This tutorial follows a nanobody (VHH) designed against an Imm33-like domain-containing protein from Clostridium; the target sequence shown may be one domain of it. Structures are modelled, and whether a replacement helps, hurts or leaves binding alone is also a computed verdict, not a laboratory measurement.

Target: MWVQLEQGILLNKLNLDGEMISFQDKIICTKGVLELDNIYLERNKQHEKGDSGWYIGPVDESIANNELEAYYAYQLIKIRPSIIQTLALPSGYMAIFNKDKVVAILDDNDIDI
Starting nanobody: QVQLQESGGGLVQAGGSLRLSCAASGSLTDEDILGWYRQAPGKQREFVAISIGEGAKYAGSVKGRFTISRDNAKNTVYLQMNSLEPEDTAVYYCNVLQDDVAYWGQGTQVTVSA

In silico complex, binder last:
């Protein structure tokens, strides 16, 4: 319930229709990224059934690596609930976090919204 | 309260380089989130770069050509722009997010001629 409310608040603020995910959809993460303060979430425009299209990576590319992990969305609610608000953003969008706060949201053309 | 002043814009040939500076009136710390944005006439403001902690993220159109940096001792944010293209022509704005408050400069014009 609070997940849908948080997503609805952000989408309404941005005047967007959302692209909902199932809690059983997969989200791809760089290994260890969920422990970092400064992360970005990027939603691929093309993704298969059961894949949310979301990728979570470190803003500091020097610590990025090729080791990826997949999480179900319901697992991420327990680990890092602050990202839930952005998961209904449309494909092609990116959100940038500092700790639990969204500091930038970019549409699929890198327009700051 | 932070006031920001951009400088270093101007006219440059395609393929050239410019370095933009953004002087902050207050102290910058490693906790501050720094950014550069640009707006061409008749277009919406476009993200260029953001610096958070030890990392930076760039718009796809400038990645590999532009570099954001900071010098906290001088309270200055920089944007190094290499391999400039006419499509980079815009007013460039410096942005600082400090204690959840966003501060913006007035902008500096960059014009890239063919």
């Amino acid at each position: 319930m609070w997940v849908q409310l948080e997503q609805g608040i952000l989408l309404n603020k941005l005047n967007l229709d959302g692209e909902m995910i199932s809690f059983q959809d997969k989200i791809i993460c760089t290994k260890g990224v969920l422990e970092l303060d400064n992360i970005y979430l990027e939603r691929n425009k093309q993704h298969e059934k059961g894949d949310s299209g979301w990728y979570i990576g470190p803003v500091d590319e020097s610590i990025a690596n090729n080791e990826l992990e997949a999480y179900y969305a319901y697992q991420l609610i327990k680990i890092r609930p602050s990202i839930i608000q952005t998961l209904a953003l449309p494909s092609g969008y990116m959100a940038i976090f500092n700790k639990d706060k969204v500091v930038a949201i970019l549409d699929d053309n890198d327009i700051d919204i | 309260q932070v006031q920001l002043q951009e400088s270093g814009g101007g006219l440059v040939q395609a393929g050239g380089s410019l370095r933009l500076s953004c002087a902050a009136s207050g102290s910058l710390t490693d906790e501050d989130i720094l950014g550069w944005y640009r707006q061409a006439p008749g277009k919406q403001r476009e993200f260029v770069a953001i610096s958070i902690g030890e990392g930076a993220k760039y718009a796809g159109s400038v990645k590999g050509r532009f570099t954001i940096s900071r010098d906290n001792a001088k309270n200055t944010v920089y944007l190094q722009m290499n391999s400039l293209e006419p499509e980079d022509t815009a007013v460039y704005y410096c942005n600082v997010l400090q204690d959840d408050v966003a501060y913006w400069g007035q902008g500096t014009q960059v014009t890239v001629s063919a």

Residues are numbered sequentially along each chain as shown. How does the starting design sit? In the model, Ile33 in CDR1 and Leu97 in CDR3 rest against the target's Val103, with Ile33 also meeting Asn98. CDR2 lies along target residues Asn38, Tyr40, Met94 and Ile96 through Ile52 and Lys57. The framework covers another edge: Phe47 contacts Leu106 and pairs backbone to backbone with Asp110, while Arg45 forms a salt bridge with Asp112. In CDR3, Asp100 forms a salt bridge with the target's Lys101. This nanobody is the first parent sequence, and each trial starts from the parent sequence of the moment.

## Trial 1: positions 52 and 55

What happens when two CDR2 residues both become threonine? The replacements are isoleucine 52 to threonine and glycine 55 to threonine. Ile52 rests on the target's Asn38; Gly55 only grazes Val59 and Asp60.

The pair is a far poorer predicted binder, so the parent sequence stays. The model finds no trustworthy placement for the variant, leaving no new contacts to read. Threonine is more polar than isoleucine and bulkier than glycine, and either difference may contribute.

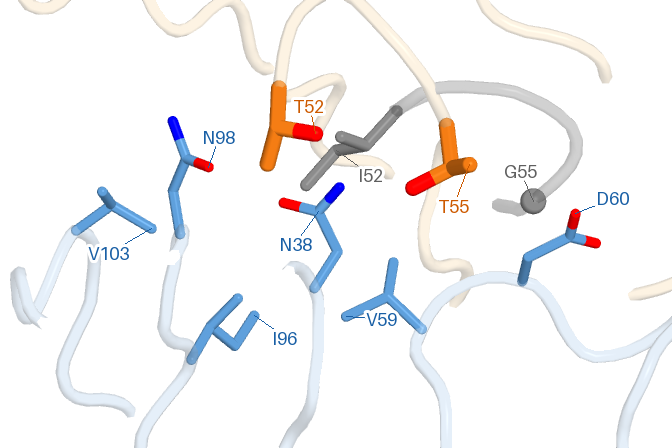
Close-up of isoleucine 52 to threonine and glycine 55 to threonine, with the old side chains gray, the new ones orange and target residues including Asn38, Val59 and Asp60 blue. Dashes in these pictures mark polar contacts in a single prediction; the text follows the consensus of the predictions, so the two can differ.

## Trial 2: positions 33 and 59

Is there room for more bulk in CDR1 and CDR2 at once? Isoleucine 33 to phenylalanine enlarges a residue lying against the target's Asn98 and Val103. Alanine 59 to leucine enlarges a CDR2 residue that touches Asp110.

The calculation strongly disfavors the combination, and the parent sequence is unchanged. Again no reliable pose emerges. Crowding is a reasonable suspicion, since both new side chains are larger, but the trial cannot say which one matters.

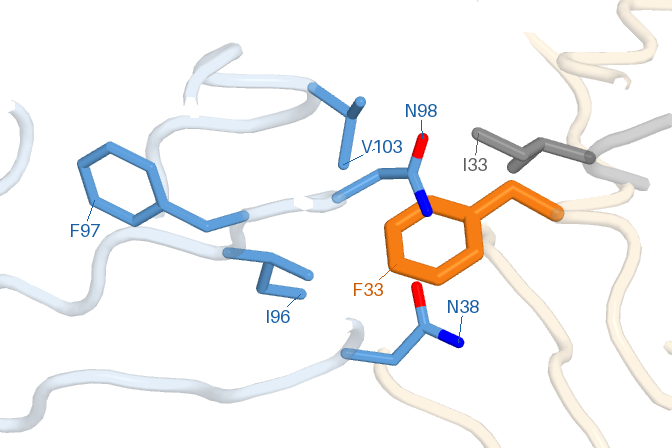
Close-up of isoleucine 33 to phenylalanine, with target residues including Asn98 and Val103.

## Trial 3: positions 55 and 59

Would a greasy side chain at 55 and a polar one at 59 fare differently? Here glycine 55 to leucine sits beside the target's Val59 and Asp60, while alanine 59 to asparagine replaces the small residue against Asp110.

Predicted affinity is much lower, and nothing is carried forward. The variant has no dependable modelled contacts. Both positions gain size, which may be the difficulty, though the two effects remain tangled.

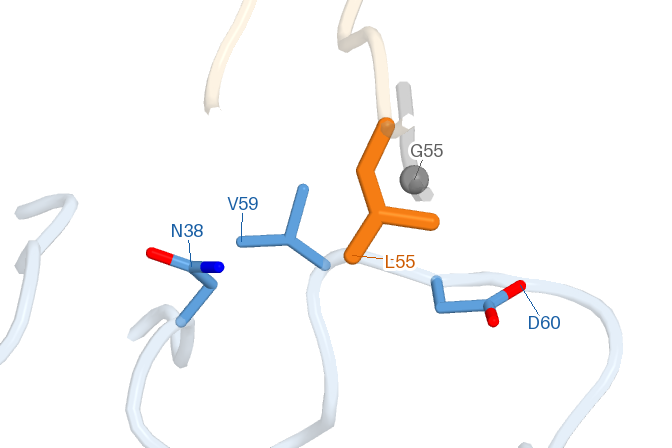
Close-up of glycine 55 to leucine, with the target's Asn38, Val59 and Asp60.

## Trial 4: positions 59 and 100

Can CDR3 give up a charge while CDR2 gains a little bulk? Alanine 59 to valine alters the contact with the target's Asp110. Aspartate 100 to threonine removes the negative partner of Lys101.

By the model, this variant is far less likely to bind, and the parent sequence holds its place. No firm pose is available. Losing the charge opposite a lysine is a plausible cost, but valine 59 arrives at the same time and may share the blame.

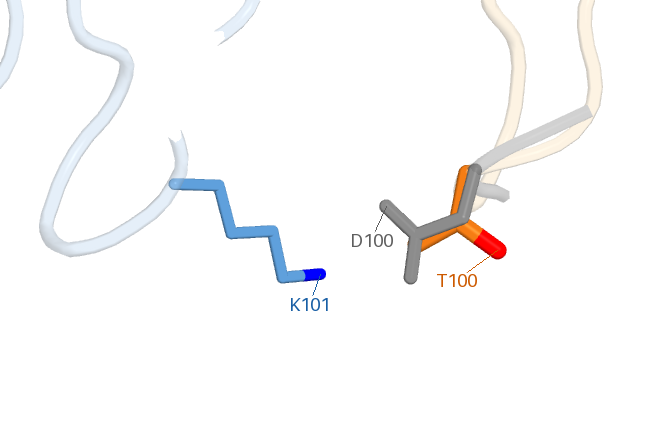
Close-up of aspartate 100 to threonine, with the target's Lys101.

## Trial 5: positions 50 and 53

What if one CDR2 change is nearly neutral in chemistry and the other adds a polar arm? Isoleucine 50 to leucine affects a residue lightly touching the target's Ile96 and Val103. Glycine 53 to glutamine affects one just reaching Asn38.

This pair is predicted to bind far more weakly, so the parent sequence remains. Yet the model does place it: Gln53 hydrogen-bonds to Asn38, Leu50 lightly meets Ile96 and Ala104, and Ile52 gains Val59. The framework's Gln44 loses Ile111. These contacts do not explain so large a drop.

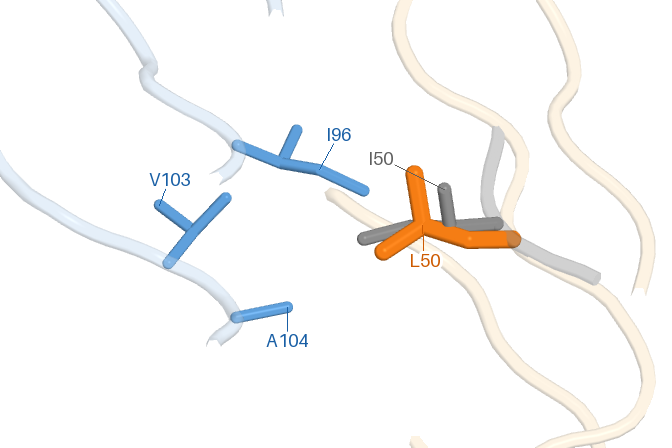
Close-up of isoleucine 50 to leucine, with the target's Ile96, Val103 and Ala104.

## Trial 6: positions 53 and 55

Two glycines give CDR2 a slim profile; does it need both? The replacements are glycine 53 to leucine, next to the target's Asn38, and glycine 55 to glutamate, next to Val59 and Asp60.

The double variant is a much poorer predicted binder and is set aside. It has no settled pose. Glutamate would bring a negative charge near the negative Asp60, a likely penalty, although leucine 53 could also be at fault.

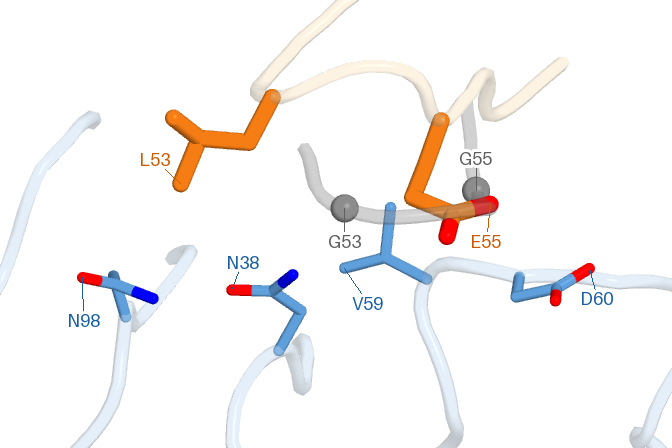
Close-up of glycine 53 to leucine and glycine 55 to glutamate, with target residues including Asn38, Val59 and Asp60.

## Trial 7: positions 55 and 57

If negative charge looks awkward near Asp60, would positive charge suit it? Glycine 55 to lysine tests that beside Val59 and Asp60. Alongside it, lysine 57 to leucine swaps out a CDR2 side chain that lies over the target's Tyr40, Met94 and Ile96.

The calculation disfavors the pair heavily, leaving the parent sequence in place. No confident contacts can be listed. Lysine's charge is evidently not enough to rescue this combination; its size at a glycine position may count against it.

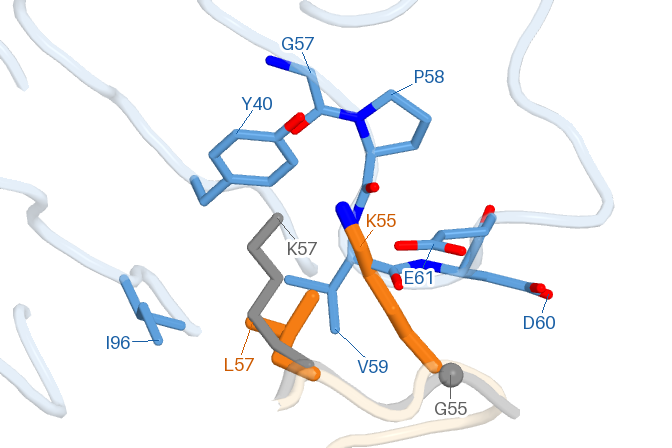
Close-up of glycine 55 to lysine and lysine 57 to leucine, laid onto the earlier design's pose, with target residues including Tyr40, Val59, Asp60 and Ile96.

## Trial 8: position 33

How much can depend on the branching of one greasy side chain? Isoleucine 33 to leucine keeps the same number of atoms in CDR1, where Ile33 meets Asn98 and Val103.

The variant is a poorer predicted binder, though not as severely as those before it, and the parent sequence stands. The modelled nanobody moves: Leu33 makes only light contact with Ile96, Val103 and Ala104, Arg45 pairs with Asp110, and Phe47 loses its backbone pairing with Asp110. The different shape of leucine may fit less well in this setting.

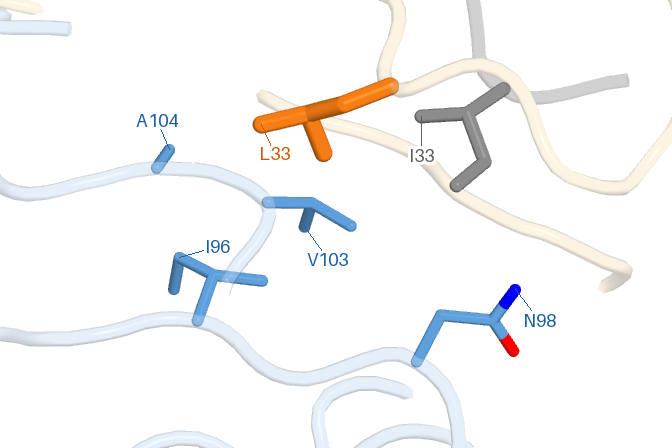
Close-up of isoleucine 33 to leucine, with the target's Ile96, Asn98, Val103 and Ala104.

## Trial 9: position 55

What does position 55 do when it changes alone? Glycine 55 to tyrosine puts a large aromatic ring where glycine merely skims Val59 and Asp60.

Predicted affinity falls sharply, and the replacement is not kept. The model offers no reliable pose. With no partner change to share the effect, the loss belongs to this replacement, and bulk is the simplest inference.

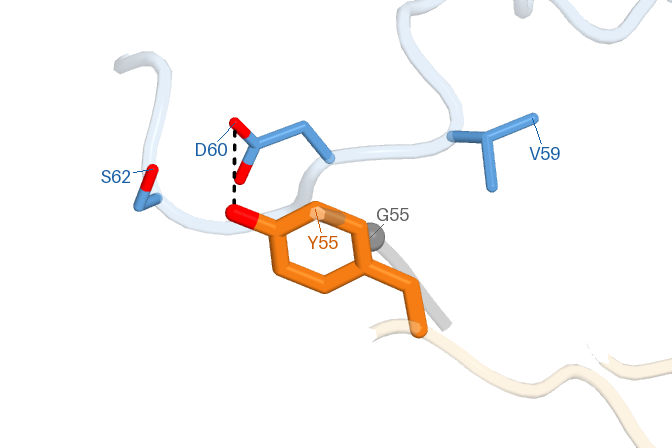
Close-up of glycine 55 to tyrosine, with the target's Val59, Asp60 and Ser62.

## Trial 10: positions 52 and 102

Could CDR2 lose a little bulk while CDR3 gains a charge? Isoleucine 52 to valine trims the residue against Asn38. Alanine 102 to lysine extends a CDR3 residue that has no lasting contact with the target.

Together they make a better predicted binder, and the pair becomes the new parent sequence. Val52 touches Asn38 and Asn98, while Lys102 forms a salt bridge with Asp112. Ala59 and Gly60 lose contacts with Asp110. The new pairing of opposite charges may help, but the gain cannot be assigned to either replacement alone.

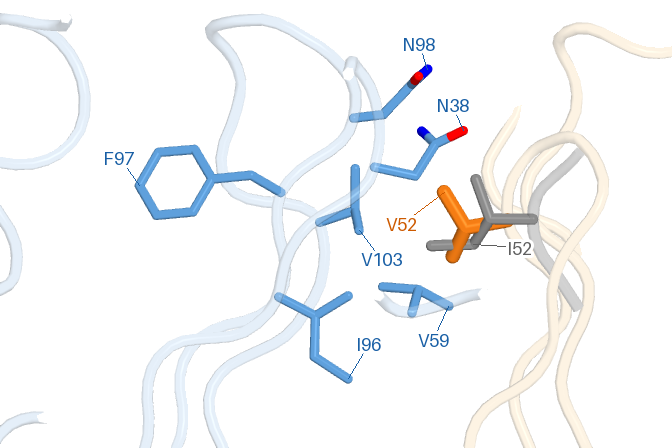
Close-up of isoleucine 52 to valine, with target residues including Asn38, Val59, Asn98 and Val103.

## Trial 11: positions 31 and 59

With Val52 and Lys102 in place, what do two small trims do? Glutamate 31 to aspartate shortens an acidic CDR1 side chain near Asn98. Alanine 59 to glycine removes a methyl group near Asp110.

The model sees no real difference in binding, so the parent sequence is retained. Asp31 and Gly59 keep the same light contacts, and the backbone of Gly60 hydrogen-bonds to Asp110. Charge is preserved at 31 and little is lost at 59, consistent with a level result.

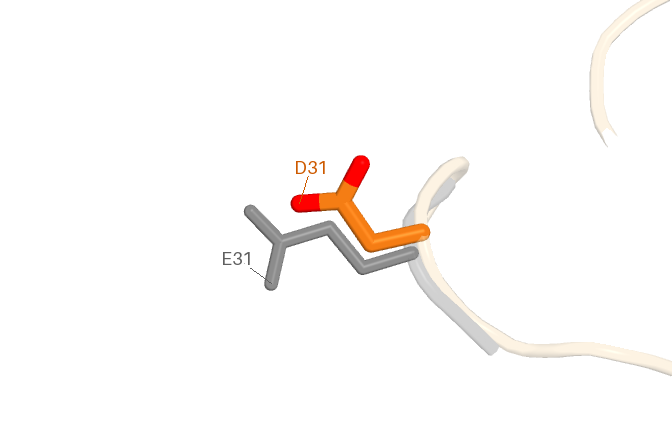
Close-up of glutamate 31 to aspartate, with no target residue close enough to be drawn.

## Trial 12: positions 54 and 55

Does removing a negative charge and adding a positive one suit the acidic neighborhood of Asp60? Glutamate 54 to serine changes a CDR2 residue lightly touching Asn38 and Asp60. Glycine 55 to arginine changes its neighbor beside Val59 and Asp60.

Despite the appealing charges, this is a far poorer predicted binder, and neither replacement goes forward. No dependable pose results. Arginine's size at 55 is a plausible obstacle, but the serine is not ruled out.

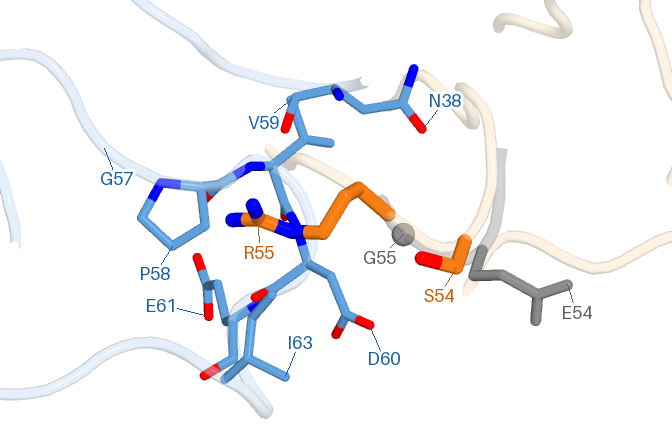
Close-up of glutamate 54 to serine and glycine 55 to arginine, laid onto the earlier design's pose, with target residues including Asn38, Val59, Asp60 and Glu61.

## Trial 13: positions 33 and 57

Two replacements return in new company: what do they do together? Isoleucine 33 to leucine again alters the contact with Asn98 and Val103. Lysine 57 to leucine alters a side chain lying over Tyr40, Val59, Met94 and Ile96.

This variant is predicted to bind more tightly and becomes the parent sequence. Leu33 now rests on Asn38 and Asn98, and Leu57 on Tyr40, Val59 and Glu61. Arg45 gains both a salt bridge and backbone pairing with Asp112, though Lys63 loses its salt bridge with Glu61. Leucine's greasy surface may suit Tyr40 and Val59, but the credit stays shared.

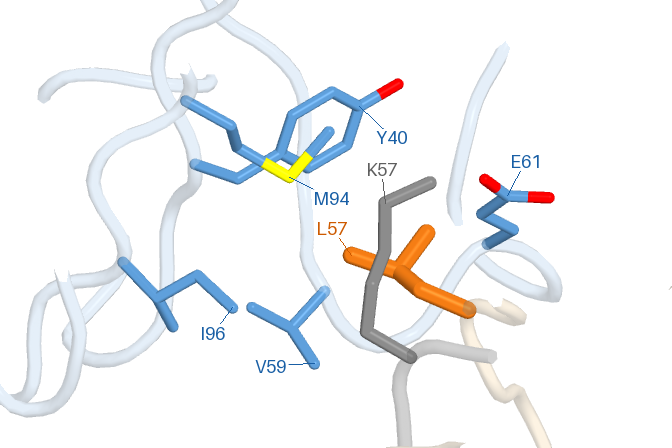
Close-up of lysine 57 to leucine, with target residues including Tyr40, Val59, Glu61 and Ile96.

## Trial 14: position 53

What does an acidic side chain do at the other CDR2 glycine? Glycine 53 to glutamate acts alone, at a spot that lightly touches the target's Asp60.

The calculation strongly disfavors it, and the parent sequence does not change. No secure pose is found. Like charges repel, so a glutamate close to Asp60 is a likely liability.

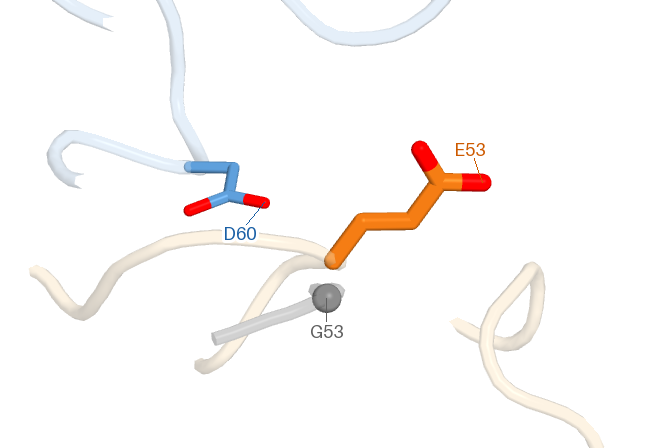
Close-up of glycine 53 to glutamate, laid onto the earlier design's pose, with the target's Asp60.

## Trial 15: position 97

Can moving a branch in a CDR3 side chain matter? Leucine 97 to isoleucine keeps the size and greasy character of a residue that, in the current parent sequence, rests on Asn98.

It does matter, by the model: the variant is more likely to bind and is carried forward. Ile97 contacts Val103, Asp100 hydrogen-bonds to Asn98, and Phe47 also reaches Asp110. Since this is the only replacement, the gain is its own; a better match between two greasy side chains, Ile97 and Val103, may be part of it.

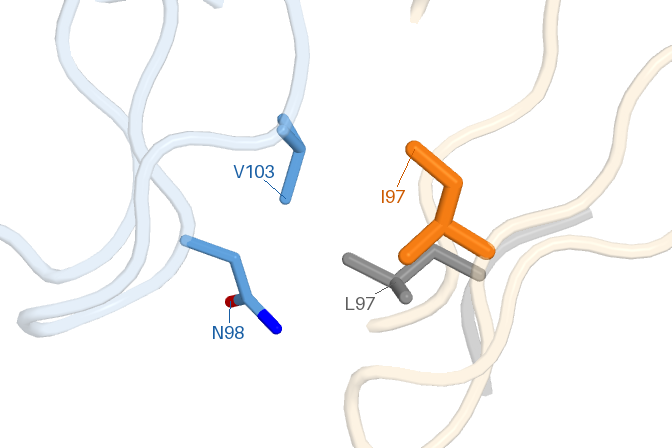
Close-up of leucine 97 to isoleucine, with the target's Asn98 and Val103.

## Trial 16: position 53

If glutamate is one extreme at position 53, what about its opposite? Glycine 53 to arginine places a long, positive side chain near Asp60.

Predicted binding is essentially unchanged, so the parent sequence is kept. Arg53 hydrogen-bonds to Asn38, but the backbone of Glu54 gives up its hydrogen bond to Asp60. One polar contact gained for one lost may explain the balance.

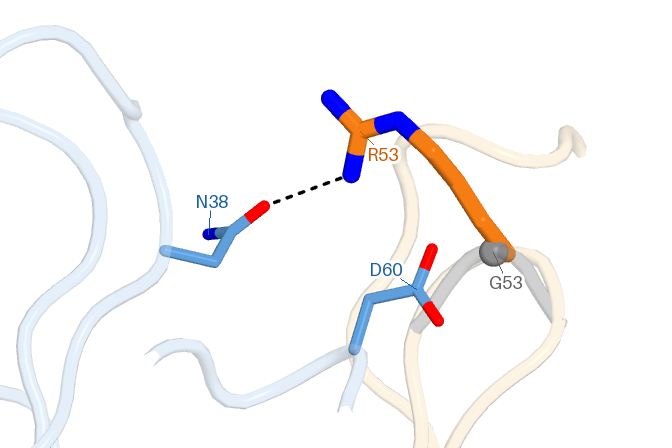
Close-up of glycine 53 to arginine, with the target's Asn38 and Asp60.

## What this target wants from a binder

The overall best is the design from trial 15, a far better predicted binder than the starting nanobody. It carries Leu33, Val52, Leu57, Ile97 and Lys102.

Final design: QVQLQESGGGLVQAGGSLRLSCAASGSLTDEDLLGWYRQAPGKQREFVAISVGEGALYAGSVKGRFTISRDNAKNTVYLQMNSLEPEDTAVYYCNVIQDDVKYWGQGTQVTVSA

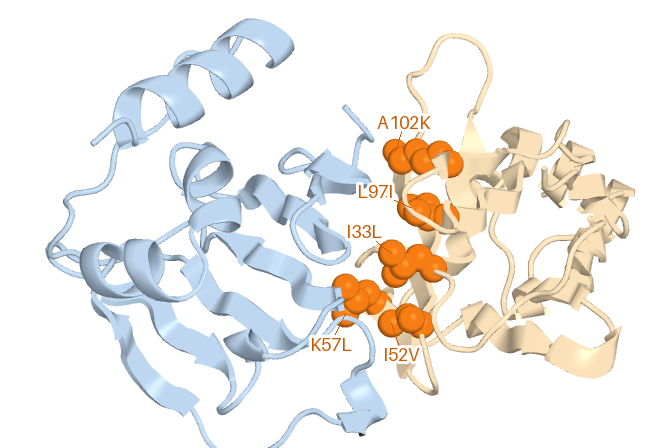
The whole final complex, with the target pale blue, the binder pale orange and the side chains that differ from the start shown as orange spheres.

The predictions favor a greasy center. Binder position 97 suits isoleucine against Val103, the clearest lesson because it was tested alone. Valine at 52 and leucine at 57 belong to favored combinations, as does leucine at 33, which is disfavored alone in the earlier parent sequence. Position 33 therefore depends on its surroundings.

Around this center, charge and polarity matter. The target's Asp112 meets Arg45, and Asp110 meets Phe47; neither binder residue was varied, so their importance is inferred from contacts alone. Lys102 is part of a favored pair, and in the final model it hydrogen-bonds to the backbone of Val103. Asp100 is worth keeping for its contacts with Lys101 or Asn98, though its replacement was tested only alongside another.

What should be avoided? Chiefly, any side chain at position 55: every replacement of Gly55 is strongly disfavored, although only tyrosine was tried alone. At 53, glutamate is a poor choice near Asp60, while arginine is tolerated. At 59, the predictions favor staying small: glycine appears in a neutral pair, and larger residues only in strongly disfavored ones.